Q: A phenylalanine sits among aliphatic and acidic side chains on a helical face of our target, a DUF2508 domain-containing protein from Syntrophomonas.

The target, possibly one domain of the protein: MKICATIWDWACNYLVLKEDDESKKEVSLEDMLQDAHREVQEAENLFARVEDEEMIDYAILNLQAAEKRYNYLLKIMKEQGKAEESLES

The starting minibinder: QNSVESLLKVIEEALEFIKENAGNPDFVREAIEKEIEKFRKEHPGEFSDRLYELIKEFLFRRLREAAAQ

A model of the two together, with the target as the first chain:
């Protein structure tokens, strides 16, 4: 039996504790982008260890999904940065 | 999704080509590189360069194993 519902509470409680540290306390788009980049690297590592042909299709789909998430967040981050830059110019 | 299915078909065909031609590994290696490059040009921007390198490394590993038989 697993306690799946409390994983979300752990994430929320952890973020609240970090907020008291100053500066950047919240899960930001930049933090999400860093996590997405790490997931791409992990998917690449899985691919390098594939031995079974049936696993190659999983490895390709897994890597592509991670790359698509990373690229989407990168696009959103660039659009947000351009809007802020224009406002200050 | 259709491009992923097409890529998987290219990989399957390459694996069969490896089995049929493992006695000439340099020829097979060249053929694999050309087929992957052709696919990359036919699907611009759909898959990363890193993915293509990983696929080639997988196929070249299979070629080395087949050539050692």
């Amino acid at each position: 039996m697993k306690i799946c519902a409390t994983i979300w509470d752990w994430a929320c409680n952890y973020l609240v504790l970090k907020e008291d540290d100053e500066s950047k306390k919240e899960v930001s788009l930049e933090d999400m982008l860093q996590d997405a980049h790490r997931e791409v690297q992990e998917a690449e590592n899985l691919f390098a260890r594939v031995e079974d042909e049936e696993m190659i299709d999983y490895a390709i789909l897994n890597l592509q999904a991670a790359e698509k998430r990373y690229n989407y967040l990168l696009k959103i981050m660039k659009e947000q940065g351009k809007a802020e830059e224009s406002l200050e110019s | 999704q259709n491009s992923v299915e097409s890529l998987l078909k290219v990989i399957e065909e390459a694996l069969e080509f490896i089995k049929e031609n493992a006695g000439n590994p340099d020829f097979v290696r060249e053929a694999i590189e050309k087929e992957i490059e052709k696919f990359r040009k036919e699907h611009p921007g759909e898959f990363s360069d890193r993915l293509y390198e990983l696929i080639k490394e997988f196929l070249f590993r299979r070629l080395r194993e087949a050539a050692a038989q």

How do they meet?

A: All structures and outcomes here are computed, not measured. That phenylalanine, target Phe47, meets binder Leu51, Leu54 and Ile55 on helix 3. The binder's helix 1 lies against target Glu53, Asp57, Ile60 and Leu61, and a loop reaches Gln64 and Glu67. Each round modifies the best design so far, the template.

Q: Tell me whether L51I affects binding.

A: It seems to: predicted binding improves. Binder Leu51 touches target Phe47, Ile60 and Leu63, whereas isoleucine lies against Leu63 and Gln64. Binder Leu8 also gains target Ile56. Branching nearer the backbone may let the helices settle better. Ile51 joins the template.

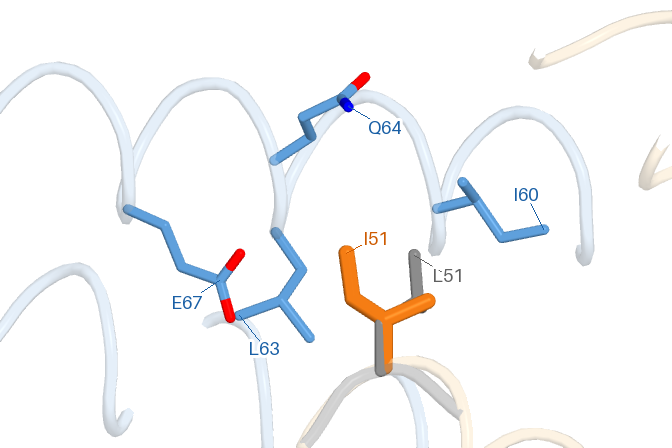
L51I near target Ile60, Leu63, Gln64 and Glu67, with the old binder overlaid on the new pose, the old side chain gray, the new orange and target residues blue. Each close-up shows one of several predicted models, with close polar atoms joined by dashes; the discussion ignores those that don't recur across predictions.

Q: My colleague wonders how I55E compares with the template. Your opinion?

A: It is predicted to bind far more poorly. Binder Ile55 rests on target Phe47, and the variant finds no reliable placement. Burying a charge beside an aromatic ring, on an already acidic surface, is probably costly.

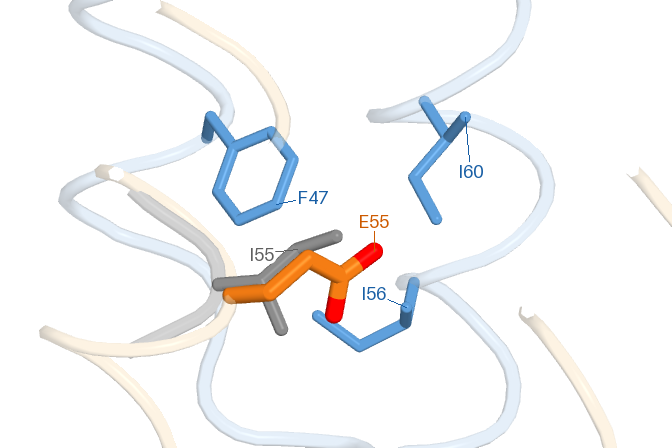
I55E overlaid on the earlier pose, near target Phe47, Ile56 and Ile60.

Q: Rate F47M+S48N: helps, hurts, or neutral?

A: It hurts predicted binding badly. In the template's loop, the binder's own Phe47 covers target Ile60 and Gln64, while Ser48 hydrogen-bonds to target Glu67. The variant's docking is uncertain, and either substitution could be responsible.

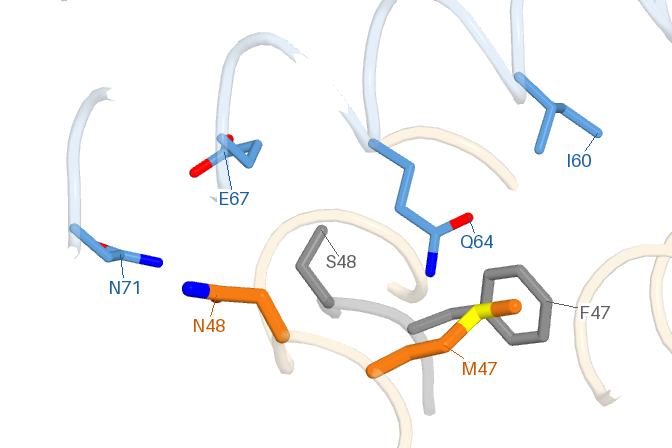
F47M+S48N near target Ile60, Gln64, Glu67 and Asn71.

Q: What happens if we go with L54I+R62N?

A: Modelled binding gets much weaker. Binder Leu54 ordinarily touches target Glu44 and Phe47, and Arg62, further along helix 3, hydrogen-bonds to the backbone of target Glu51. No dependable complex emerges; altered branching, shorter reach or both may matter.

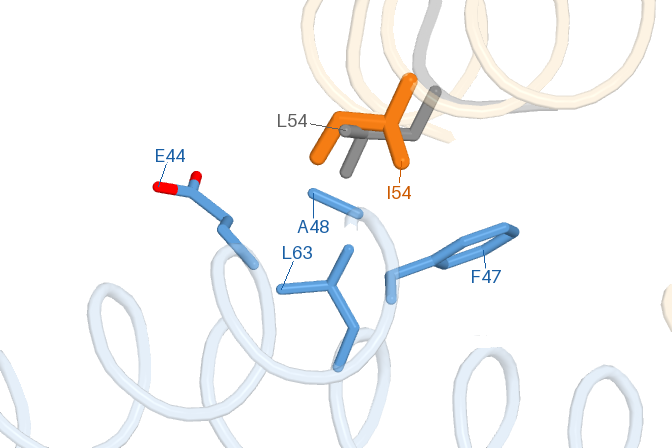
L54I near target Glu44, Phe47, Ala48 and Leu63.

Q: Is binding gained or reduced with L54Y?

A: Reduced, in the prediction. Tyrosine keeps leucine's contacts with target Glu44 and Phe47 and adds Ala48. Touching more need not mean fitting better: the bulky ring and its hydroxyl may suit this patch poorly.

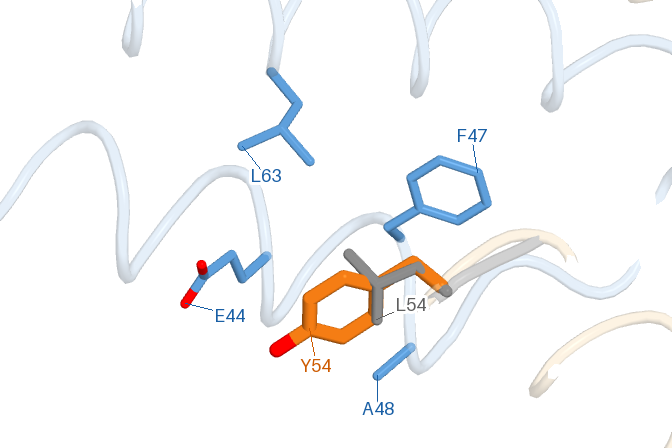
L54Y near target Glu44, Phe47, Ala48 and Leu63.

Q: Does F47L affect binding?

A: Apparently so: computed binding weakens. The binder's loop phenylalanine lies against target Ile60 and Gln64, but leucine only grazes Gln64. Binder Leu7 also loses target Ile60, suggesting that the ring supports neighbouring packing too.

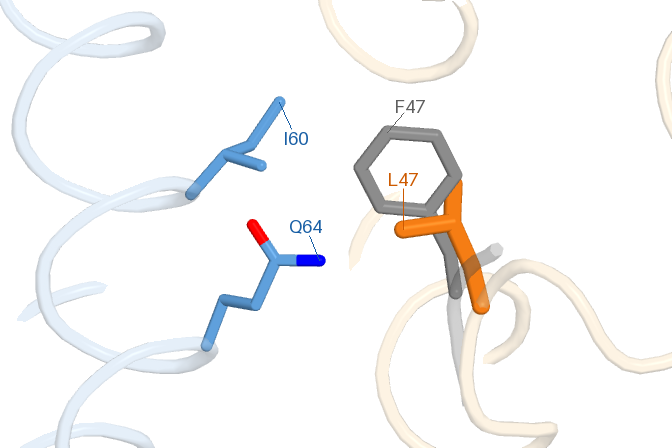
F47L near target Ile60 and Gln64.

Q: My colleague asks how V4H+I55T compares with the template. What do you think?

A: It is predicted to bind more strongly, and both substitutions carry forward. On helix 1, His4 reaches target Ile60 as well as Leu61, which valine already touches. Thr55 only brushes target Phe47, so isoleucine's fuller contact there seems dispensable. Neither substitution can be credited alone.

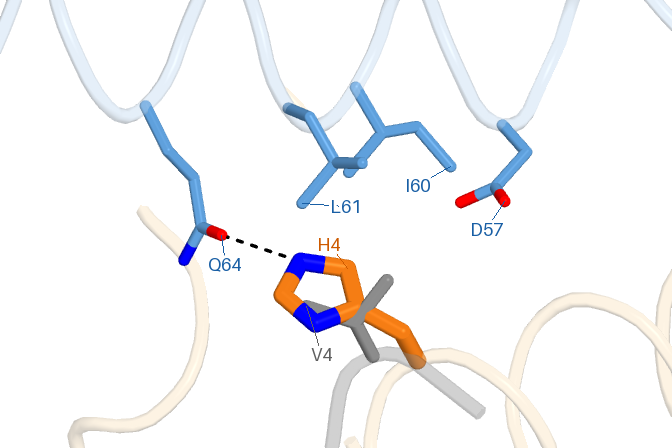
V4H near target Asp57, Ile60, Leu61 and Gln64.

Q: How would you rate L54P+R61I?

A: It hurts greatly in the prediction, leaving no trustworthy bound arrangement. Template Leu54 touches target Glu44, Phe47 and Ala48. Binder Arg61 hydrogen-bonds to the backbone of target Ala48 and Val50 and forms a salt bridge with Glu51. Proline may disrupt helix 3, and isoleucine's side chain cannot supply those polar bonds.

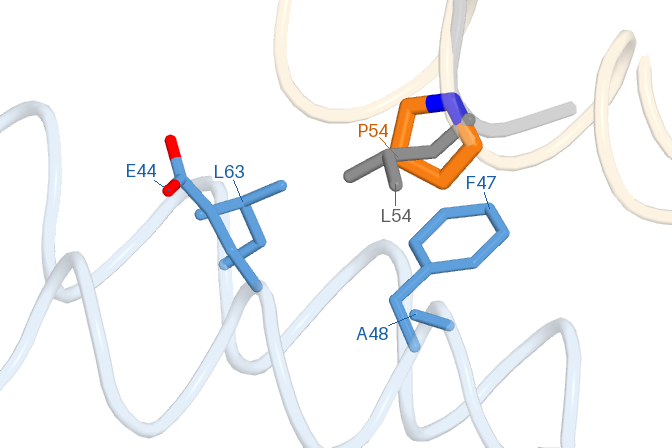
L54P overlaid on the earlier pose, near target Glu44, Phe47, Ala48 and Leu63.

Q: What happens with H4F+L54R?

A: Predicted binding gets weaker. Phe4 adds target Asp57 to histidine's contacts. Arg54 keeps target Phe47, loses Ala48 and forms a salt bridge with Glu44. Binder Arg50 gains target Val40, Leu63 and a salt bridge with Glu67. These gains don't explain the decline, though a charge may be unwelcome where leucine sits.

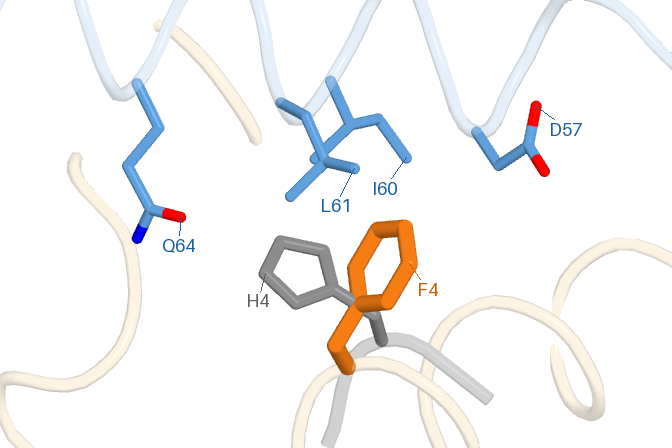
H4F near target Asp57, Ile60, Leu61 and Gln64.

Q: Is binding gained or reduced with E12D+L15V?

A: Neither; the prediction is about the same, so the template stays. On helix 1, neither acid at position 12 holds a target contact, and Val15 touches target Glu53 as leucine does.

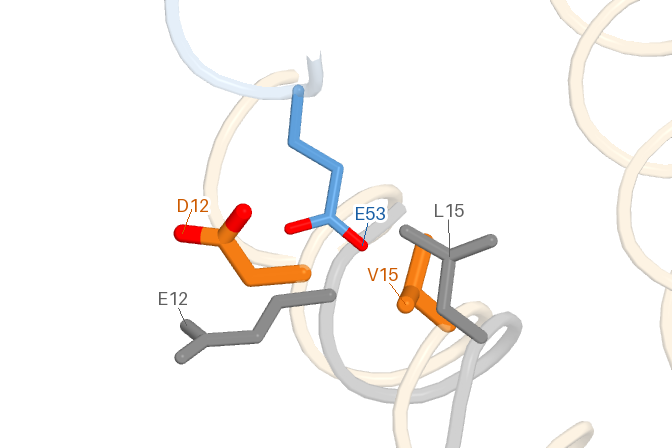
E12D+L15V near target Glu53.

Q: Tell me whether L54V+R61Y affects binding.

A: It seems to: modelled binding weakens sharply. Val54 retains leucine's partners, but Tyr61 merely skims target Ala48, without arginine's hydrogen bonds or salt bridge. Binder Glu46 loses its backbone hydrogen bond to target Gln64, and binder Phe47 loses target Ile60. New contacts from binder Arg50 to target Val40 and Glu67 apparently cannot compensate. Losing Arg61 is a plausible cause, but isn't isolated.

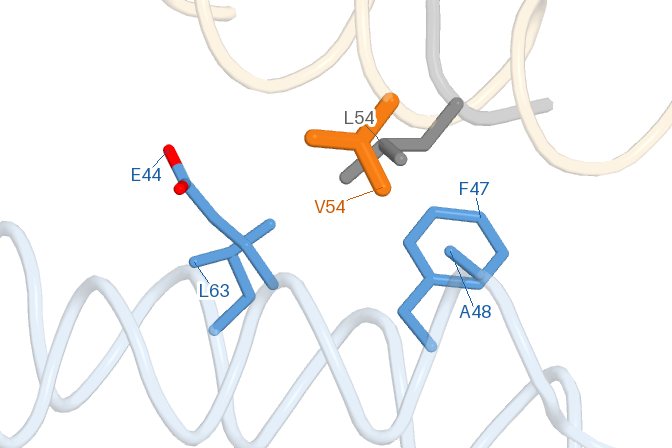
L54V near target Glu44, Phe47, Ala48 and Leu63.

Q: My colleague would value your opinion on F27Y+E65K. How does it compare?

A: It is expected to bind more strongly, and both substitutions enter the template. Position 27, on helix 2, has no lasting target contact either way. Binder Glu65, on helix 3, sits near the like charge of target Glu51; lysine may relieve that repulsion without forming a steady contact itself, though the pair's effects aren't separated. Binder Phe58 also gains target Val50, while Leu8 loses target Ile56.

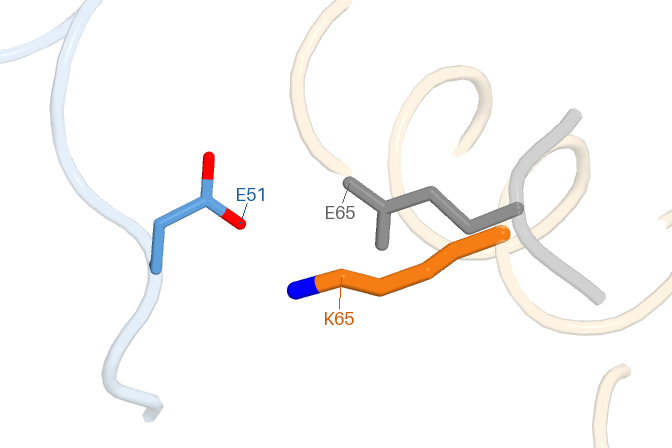
E65K near target Glu51.

Q: Rate H4L+I51L: helps, hurts, or neutral?

A: It hurts computed binding severely. In this template, His4 touches and hydrogen-bonds to target Asp57; leucine keeps only Ile60 and Leu61. Leu51 retains target Leu63 but trades Gln64 and Glu67 for Ile60. Binder Leu8 regains target Ile56, while Arg61 loses its bond to target Val50. Both the lost polar bonds and undoing the earlier gain at position 51 may contribute.

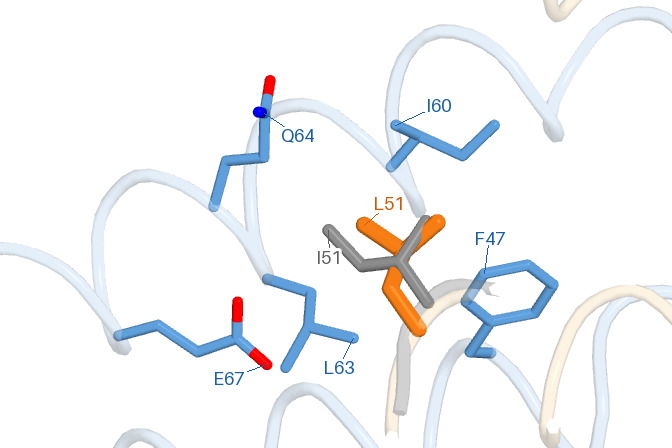
I51L near target Phe47, Ile60, Leu63, Gln64 and Glu67.

Q: What happens if we go with A14Q+Y52L?

A: Nothing really; predicted binding is roughly unchanged. These positions, on helices 1 and 3, make no consistent target contact before or after. Binder Arg61 adds a hydrogen bond to the backbone of target Phe47, but the template stays.

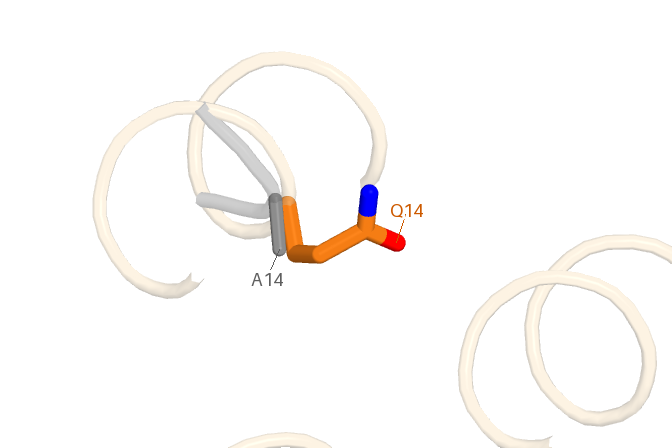
A14Q, with no target residue close enough to be drawn.

Q: Is binding gained or reduced with L7F+I11W?

A: Reduced, as modelled. On helix 1, Phe7 keeps leucine's contact with target Ile60. Binder Ile11 hardly reaches target Ile56 and Ile60, whereas tryptophan presses against both and target Phe47. Binder Arg61 loses its bond to target Val50, so the added bulk may shift the interface.

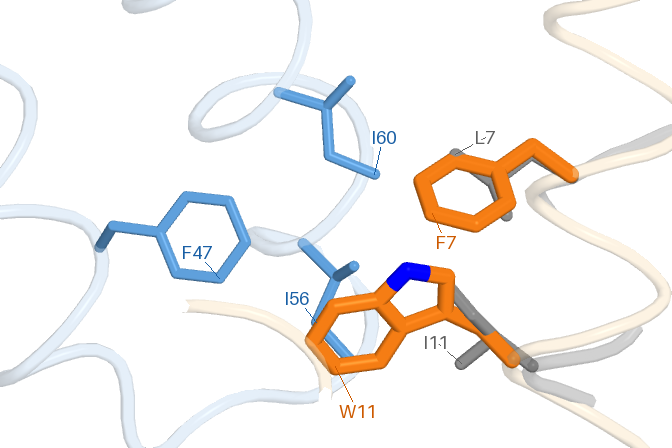
L7F+I11W near target Phe47, Ile56 and Ile60.

Q: Does E12R affect binding?

A: It doesn't appear to in the prediction, and it isn't kept. Binder Glu12 has no steady target partner, and arginine only grazes target Glu53, perhaps too loosely for their opposite charges to help.

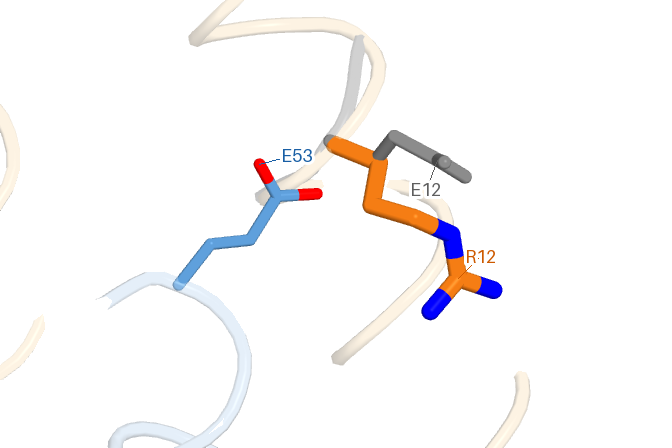
E12R near target Glu53.

Q: Which design comes out best?

A: The one carrying V4H+F27Y+L51I+I55T+E65K. It is predicted to bind far better than the start, with a confidently modelled interface.

Its sequence: QNSHESLLKVIEEALEFIKENAGNPDYVREAIEKEIEKFRKEHPGEFSDRIYELTKEFLFRRLRKAAAQ

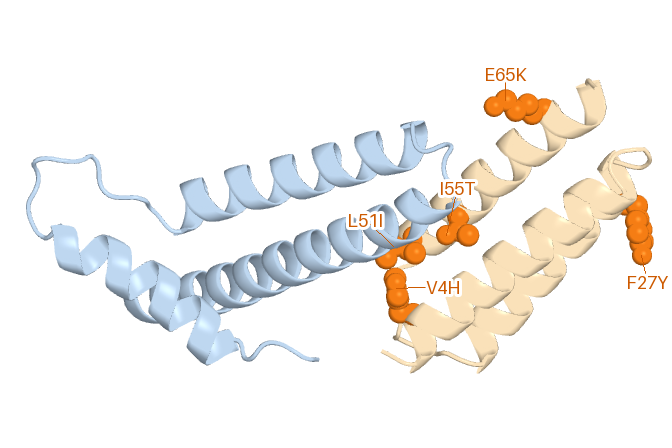
The whole final complex, with the target pale blue, the binder pale orange and side chains that differ from the start as orange spheres.

Q: What does this target want from a binder?

A: The predictions favor moderately sized hydrophobic side chains in the middle: binder Ile51 against target Leu63, Leu54 against target Phe47, and Leu7 against target Ile60. Aromatic rings flank them, with binder Phe47 on target Ile60 and Gln64, and Phe58, never varied, on target Val50, Glu51 and Ile56.

Around that core, the favored designs place polar partners. Binder His4 bonds to target Asp57, Ser48 to Glu67, Arg50 to Glu44, and Arg61 to the target's backbone. They also avoid an acid at binder position 65, near target Glu51. Support for these choices comes from contacts and paired substitutions, so it is less direct.

The predictions argue against glutamate at binder position 55, swapping the loop's ring for leucine, and tyrosine at 54. Paired substitutions also caution against other replacements of Leu54, removing Arg61, and enlarging positions 7 and 11 together. Fit and charge placement appear to matter more than extra contact.